# Reading a minibinder interface, swap by swap

The target is a 2-hydroxy-6-oxo-6-phenylhexa-2,4-dienoate hydrolase from Flavobacteriales: MSSKYINVNGISTCYEQFGEENKECILLISGLGSQMVRWNLDFCRNLMNKGFRVIRFDNRDAGKSTFIEHKVADVGQLMQLLQQGKIPENAYSLMDMAKDAIGLLDALKIEKSHIVGRSMGGIITQVLAAEFPERVLSATIIMSTSLNPELPQTAPDVMEMMMQKVPDFKTDKEAFRENRLKFAKRISGSLIPFDEDAEWQMLIEENQRAVPAQTLGHIMAMTLTGFNAERFDRIKAPTLIIHGTEDPIFPLACAEDLHARIKDSKLLKIEGMGHEIPMLLNDKIVNLISDLAKI

The starting design is a 78-residue minibinder: FFFFRLLDDDDDDDDDDEEYRAMKRLARPLYRRFKQMFDKIENDDDADDDDYQILALILWLLYQAINRLRLYKKRRRR

Predicted structure:
């Protein structure tokens, strides 16, 4: 049981709650193409056991939330729109995704919340904290970036993996497994041996739960939102930045840039962590989030 | 493609420093991959939804690489 649906900000949002009776809320925001179930049950329950009402939800174009119809019929048109800064029909920004989160909080009658975001969800957390400061009690930004174009790019071999077609889970399951486990292992870092069986079980859960995410919308949202240096001055909430030293997608410099731009923020560098939170770190990260919430 | 012109194979400048050249060497494969995907889609090949998602990813990466190169060169002029 547990999944609920609510219409907010013009879309149907699938969400789940843990500890609904608790007063203080933590909202968990997923990354590019990720389903809410990547915020695993142990992580959510550990936060609930710290006394929080914990909410996870599927972003638009992912999981069981609304998928947006993108009518990009001409590759040339896509290029022109990106170069001219024009918005394609039915395109959206990370601000629109931040408004989805605000809409969810409003529908649940939650005036203020702690916000925890990972990867793209960390950028959405920055937008929330900057543009809705009265709604954000604290911000935890995990494995994310400021989108500053001067920052180092994703590792070349990881970029190549990201540009390959992913085999179909239903019709080519062994190729799917090989492809996804190779990628997950490459980005996981060296802190803890890669747990192949655990990752495969999560991939099975995701692909049995929902169709693959429509990442075109998420990529366009990051592009259209872009870097705004003035955003960070508006972030007033207590902010914790957590980043792995071996993150090949957003190299550590991305977190260092965030720390330099967000006044009074704290940066925790996790030696050996990549672009994934190993299960062994769940308790540590839960404690850090809880400690930030008590400032 | 005017925005990507600095990545053309013949757009090398003898005065460019090694760091700028290294950044171009990392970006040029993205530009070549972009041109290949663009030609596939424009020539009525069997493009599907995955192809459009990959093209969008390539464009995002390439756009960031170009902006990085331009900002580097602008900063050197100071």
């Amino acid at each position: 049981m547990s999944s609920k649906y609510i219409n907010v900000n013009g879309i149907s949002t699938c969400y789940e709650q843990f500890g609904e009776e608790n007063k203080e809320c933590i909202l968990l925001i997923s990354g590019l193409g990720s389903q809410m179930v990547r915020w695993n049950l142990d992580f959510c329950r550990n936060l609930m056991n710290k006394g929080f009402r914990v909410i996870r939800f599927d972003n638009r174009d992912a999981g069981k939330s609304t998928f947006i119809e993108h009518k990009v019929a001409d590759v040339g048109q896509l290029m022109q729109l990106l170069q001219q800064g024009k918005i394609p029909e039915n395109a959206y920004s990370l601000m629109d995704m931040a408004k989805d989160a605000i809409g969810l909080l409003d529908a649940l009658k939650i005036e203020k919340s702690h916000i925890v975001g990972r990867s793209m969800g960390g950028i959405i957390t920055q937008v929330l904290a900057a543009e809705f400061p009265e709604r954000v009690l604290s911000a935890t930004i995990i494995m994310s970036t400021s989108l500053n174009p001067e920052l180092p790019q994703t590792a070349p071999d990881v970029m190549e993996m990201m540009m390959q077609k992913v085999p179909d889970f239903k019709t080519d399951k062994e190729a799917f497994r090989e492809n996804r486990l190779k990628f997950a292992k490459r980005i996981s870092g060296s802190l803890i041996p890669f747990d192949e069986d655990a990752e495969w079980q999560m991939l099975i859960e995701e692909n049995q739960r929902a169709v693959p995410a429509q990442t075109l919308g998420h990529i366009m949202a990051m592009t259209l939102t872009g870097f705004n240096a003035e955003r960070f001055d508006r972030i007033k909430a207590p902010t914790l930045i957590i980043h792995g030293t071996e993150d090949p997608i957003f190299p550590l410099a991305c977190a260092e840039d965030l720390h330099a731009r967000i006044k009074d923020s704290k940066l925790l560098k996790i030696e050996g962590m990549g672009h994934e939170i190993p299960m062994l770190l769940n308790d540590k990260i839960v404690n850090l989030i809880s400690d930030l919430a008590k400032i | 493609f005017f925005f990507f012109r600095l990545l053309d194979d013949d757009d090398d400048d003898d005065d460019d420093d090694e760091e700028y050249r290294a950044m171009k060497r990392l970006a040029r494969p993205l530009y070549r991959r972009f041109k290949q995907m663009f030609d596939k889609i424009e020539n009525d090949d069997d493009a599907d939804d995955d192809d459009y998602q990959i093209l969008a990813l390539i464009l995002w990466l390439l756009y960031q690489a170009i902006n990085r190169l331009r900002l580097y060169k602008k900063r050197r002029r100071r």

The site on the target is largely helical and rich in nonpolar side chains, including V75, L78, M79, L82, M159, M162, M163, I219 and M222. Loops alongside it supply P149, E150 and K165. The binder meets this surface mainly with its second helix, helped by its first helix and some loop residues.

All structures and binding changes here are computed, not measured, and come from a model's assessment of each variant's interface. Each step alters the baseline, meaning the best design so far.

## 1. D50Q

What happens when an acid early in the binder's second helix becomes a neutral amide?

Prediction: D50Q is predicted to boost binding greatly, and it enters the baseline.

D50 lies against the target's K165. Q50 keeps that contact and adds a hydrogen bond to the backbone of target V166, plausibly because glutamine reaches farther and can donate hydrogen bonds as well as accept them. Elsewhere, binder Y52 meets target V72 and binder Q64 hydrogen-bonds to the backbone of target L147, while binder L57 loses touch with target M163 and I219.

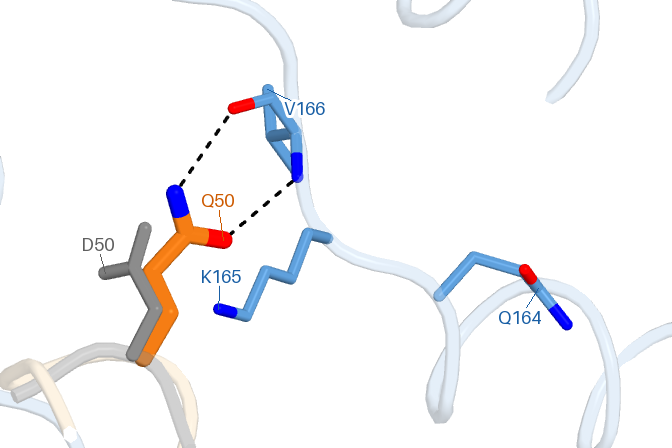
D50Q beside target Q164, K165 and V166, with the old side chain in gray, the new one in orange and target residues in blue. Here and below, any dashes link polar atoms that lie close in one sampled model; only those that persist from model to model count as bonds in the text.

## 2. F2A

What does trimming a phenylalanine in the binder's N-terminal loop do?

Prediction: Binding is expected to stay about the same, so the baseline stands.

F2 has no consistent partner on the target, and A2 only grazes target Q83. A large hydrophobic ring probably contributes little when it has nothing to rest against.

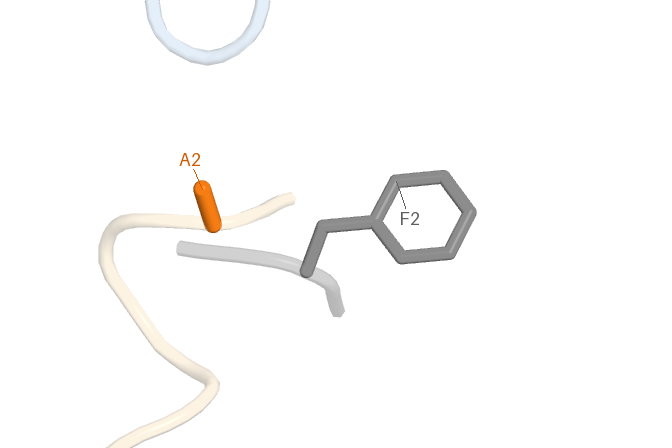
F2A, with no target residue near enough to be drawn.

## 3. W60L

Can leucine stand in for tryptophan in the middle of the second helix?

Prediction: This swap is predicted to weaken binding, and W60 stays.

W60 rests against target M222 and T223. L60 still reaches T223 but trades M222 for I219, and binder Q64 loses its hydrogen bond to target L147. Both side chains are hydrophobic, so the likely difference is size and shape: the broad indole ring covers surface that leucine cannot.

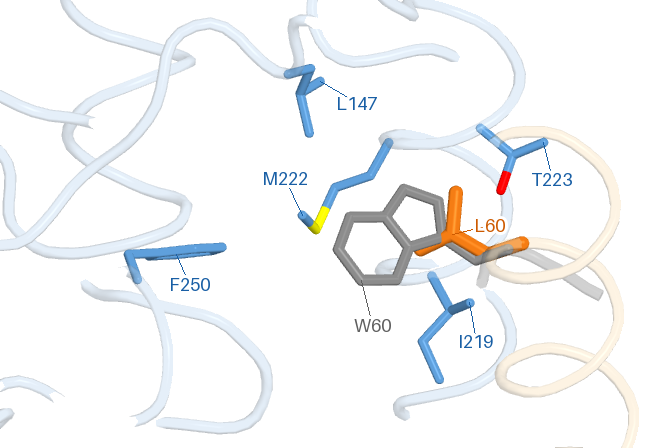
W60L among target L147, I219, M222, T223 and F250.

## 4. D51N and L61N

How does the binder fare with asparagine at both of these second-helix positions?

Prediction: Together the swaps are predicted to diminish binding. Neither is kept.

D51's salt bridge to target K165 becomes a neutral hydrogen bond. N61 touches target M159 as L61 does, but sets a polar amide against a greasy side chain. Binder L57 regains target M163. Either the lost charge pairing or the polar mismatch could be responsible, and this step cannot separate them.

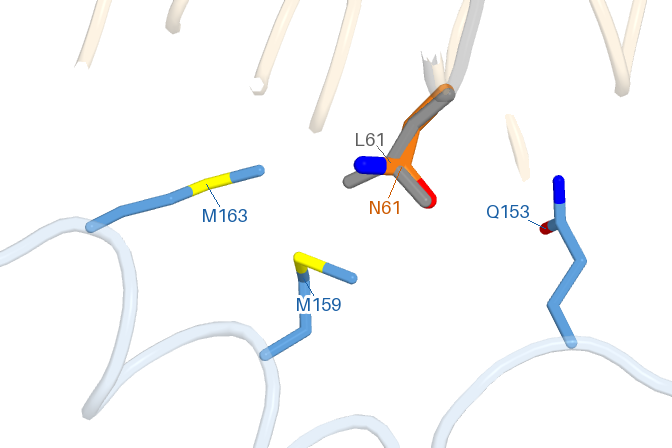
L61N near target Q153, M159 and M163.

## 5. Q50L

What if binder position 50 carries a branched hydrocarbon?

Prediction: Q50L is predicted to weaken binding sharply, and the baseline keeps Q50.

The model cannot place this variant on the target with confidence, so there are no new contacts to read. Leucine has no polar group to replace the amide that Q50 offers the backbone of target V166, which may explain the loss.

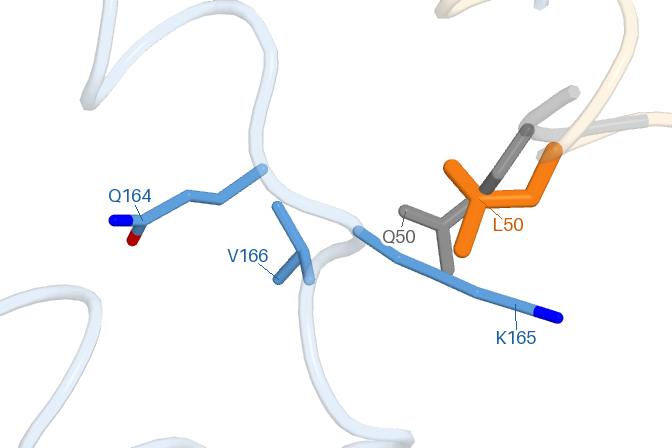
Q50L beside target Q164, K165 and V166.

## 6. D51R

What follows from reversing the charge at binder position 51?

Prediction: The reversal is predicted to diminish binding severely, so it is dropped.

D51 pairs with the positive K165 of the target. Arginine would replace that attraction with repulsion and add bulk. No reliable bound arrangement emerges, so this is an inference, though it agrees with step 4, where the acid is also lost.

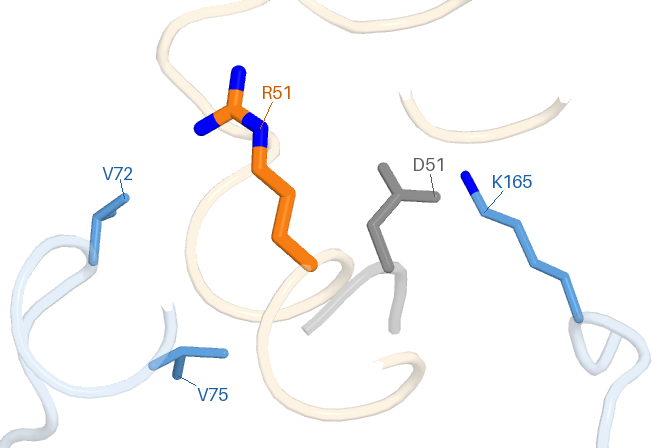
D51R laid onto the earlier design's pose, with target V72, V75 and K165.

## 7. L57F and R75F

What do phenylalanines in the middle and near the end of the second helix bring?

Prediction: Predicted binding is essentially unchanged, and neither swap carries forward.

L57 touches target M162, whereas F57 spreads across M159, M162 and M163. Meanwhile, F75 gives up R75's salt bridge to target E150 and finds no lasting partner. A gain may cancel a loss, or both changes may matter little.

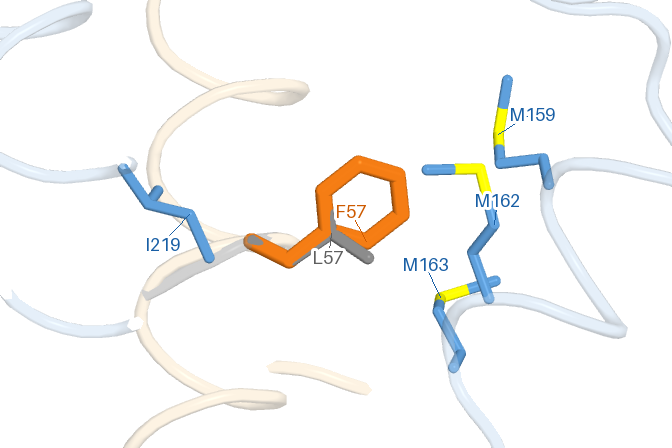
L57F with target M159, M162, M163 and I219.

## 8. A56K

How does a lysine fare in place of this second-helix alanine?

Prediction: A56K is predicted to weaken binding drastically. A56 remains.

The methyl group of A56 sits against target I219. With lysine, the model finds no convincing way to dock the binder. A long, charged side chain probably suits neither the space available nor this nonpolar neighbor.

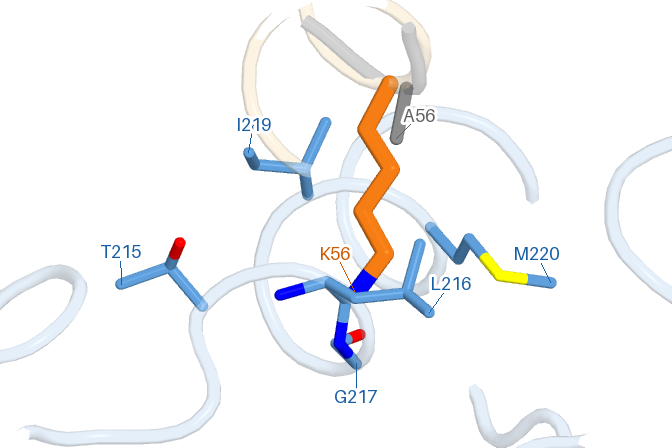
A56K laid onto the earlier design's pose, with target T215, L216, G217, I219 and M220.

## 9. Q50M

Can methionine, unbranched and similar in length, replace the binder's Q50?

Prediction: This swap is predicted to diminish binding greatly, leaving the baseline as it is.

M50 lies against target K165 and V166, but the hydrogen bond to the V166 backbone disappears. Farther away, binder F1 and F34 lose target M79, and binder L59 loses target L78. Taken with the leucine result, this suggests that position 50 needs a polar tip as well as reach.

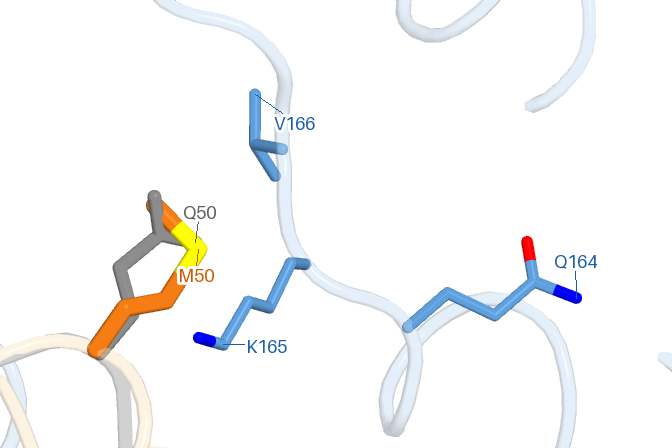
Q50M next to target Q164, K165 and V166.

## 10. R68D

What does a positive-to-negative switch do late in the second helix?

Prediction: Little change in binding is predicted, and R68 is retained.

R68 leans on target P149 and E150. D68 keeps P149 but brings a negative charge near E150. Binder F3 moves from target Q83 to L82, binder L59 also gains L82, and binder Q64 gains P149. These additions may offset the repulsion, or solvent may screen it.

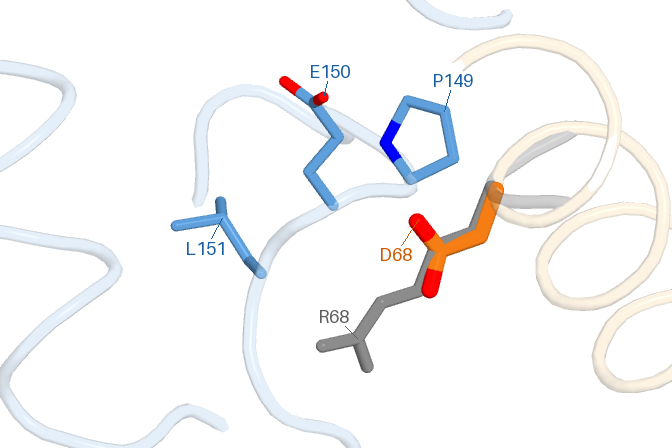
R68D near target P149, E150 and L151.

## 11. F3L and R33Q

What comes of pairing a smaller loop residue with a neutral one in the first helix?

Prediction: Modelled binding holds roughly level, so the baseline does not change.

L3 keeps F3's contact with target Q83 and adds a hydrogen bond through its own backbone. Q33 loses R33's salt bridge to target E160 and only brushes M163. Binder Q53 and Q64 gain packing against target T215 and P149, respectively, while binder I54 loses target K165. The E160 salt bridge appears dispensable, at least in this combination.

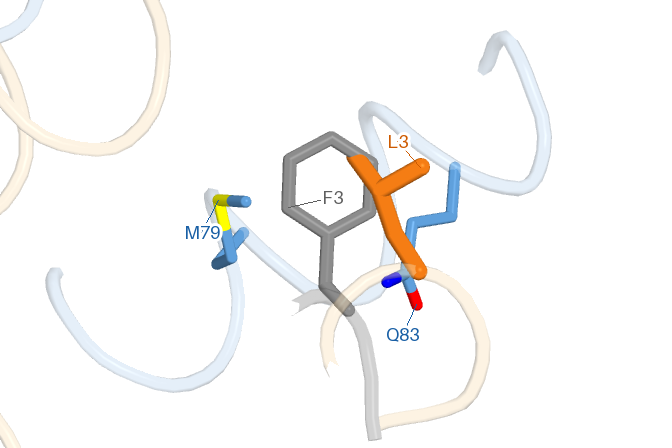
F3L with target M79 and Q83.

## 12. F3Y and Q50E

How does the binder respond to a hydroxyl on its loop ring and an acid at position 50?

Prediction: The pair is predicted to weaken binding and is set aside.

Y3 loses F3's hold on target Q83, and binder Y63 loses target T223. E50, like Q50, touches target K165 and hydrogen-bonds to the V166 backbone, so that bond alone does not secure the result. An extra negative charge near binder D48 and D51 may be unfavorable, but F3Y could equally be the cause.

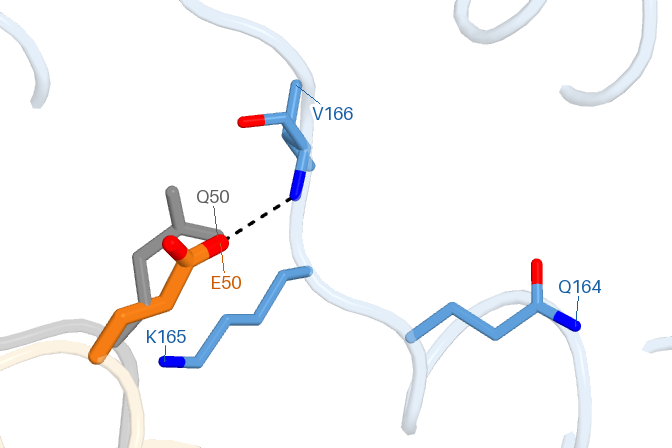
Q50E beside target Q164, K165 and V166.

## 13. I54W and A56N

What if two nearby residues in the second helix both grow?

Prediction: These swaps are predicted to diminish binding steeply, and both are discarded.

In the baseline, I54 fits against target M163 and K165, and A56 against target I219. The variant has no dependable modelled pose. Tryptophan may crowd the first spot, and asparagine may be too large or polar for the second, echoing A56K. Neither can be singled out.

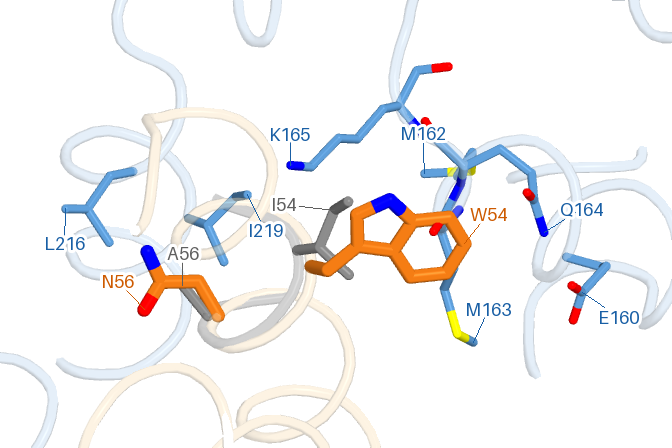
I54W and A56N laid onto the earlier design's pose, with target residues including M163, K165 and I219.

## 14. L61F and N67L

What do an aromatic ring and a leucine do farther along the second helix?

Prediction: The combination is predicted to strengthen binding, and both swaps join the baseline.

L61 touches target M159. F61 extends to T154 and M162 too, and its backbone hydrogen-bonds to Q153, as L61's does in the starting design. L67 keeps N67's contact with target P149, now with a nonpolar side chain.

Binder Q53, L57 and L59 gain target Q214, I219 and L82, respectively. Binder R33 stops packing against target M163, and binder Q64 loses its bond to target L147. Fuller hydrophobic packing is a plausible explanation, consistent with step 4, but the credit belongs to the pair.

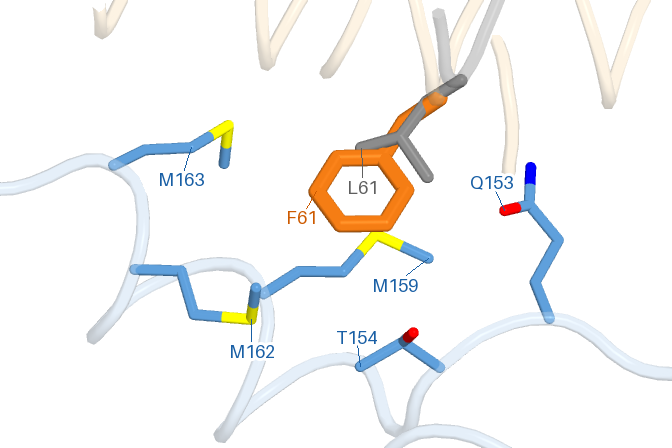
L61F among target Q153, T154, M159, M162 and M163.

## 15. F1D

What happens when the binder's first residue turns from aromatic to acidic?

Prediction: No appreciable shift in binding is predicted. The baseline keeps F1.

F1 rests on target M79, while D1 leaves it and merely skims Q83. The chain end is probably flexible enough that its contacts count for little.

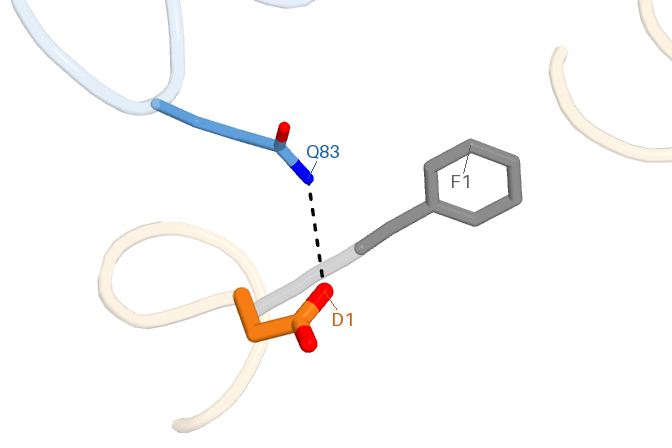
F1D near target Q83, with the old binder laid onto the new pose.

## 16. Q64M

How does methionine compare with glutamine at position 64 of the second helix?

Prediction: The two are predicted to bind about equally, so Q64 stays.

In this baseline, Q64 makes only glancing contact with target L147, P149 and Q153. M64 settles against P149. The same swap is predicted to be costly at position 50, probably because the amide there has a steady hydrogen-bond partner, which Q64 now lacks.

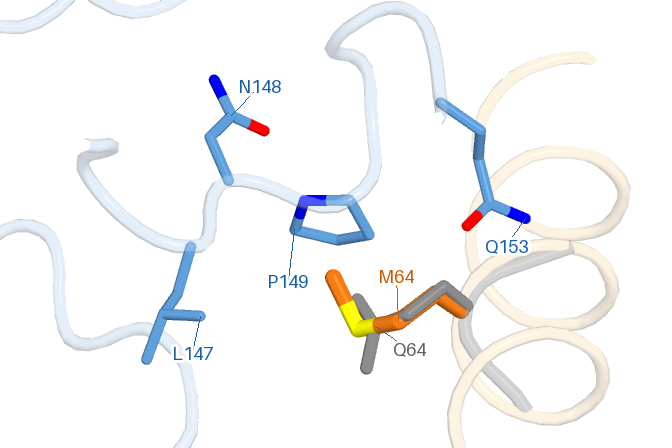
Q64M with target L147, N148, P149 and Q153.

## What this target wants from a binder

The best design carries D50Q, L61F and N67L: FFFFRLLDDDDDDDDDDEEYRAMKRLARPLYRRFKQMFDKIENDDDADDQDYQILALILWFLYQAILRLRLYKKRRRR

Its interface is modelled with confidence, and it is predicted to bind far more strongly than the starting design.

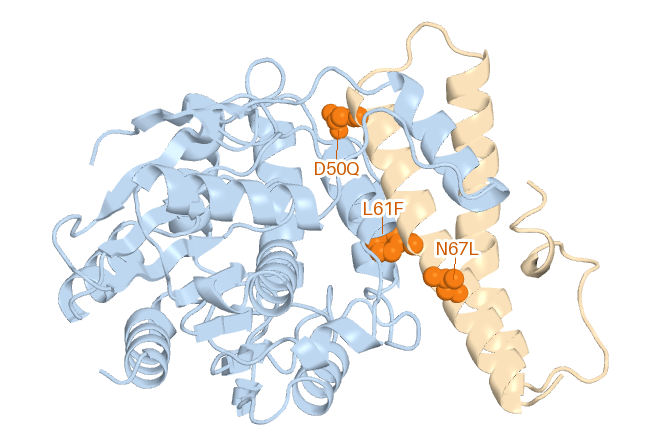
The whole final complex, with the target in pale blue, the binder in pale orange and side chains that differ from the start as orange spheres.

The predictions favor an interface carried by the binder's second helix. Near its start, they favor glutamine at 50, reaching the backbone of target V166, and an acid at 51, paired with target K165. Along the helix, they favor a small residue at 56 against target I219 and tryptophan at 60 against target M222 and T223. Phenylalanine at 61, on target M159 and M162, and leucine at 67, on target P149, are favored as a pair.

The binder's first two residues and positions 64 and 68 appear more forgiving. The predictions argue against nonpolar residues at 50, a positive charge at 51, a long charged side chain at 56 and a smaller residue at 60. With less certainty, since these come from paired swaps, they also discourage extra bulk at 54 and a polar side chain at 61.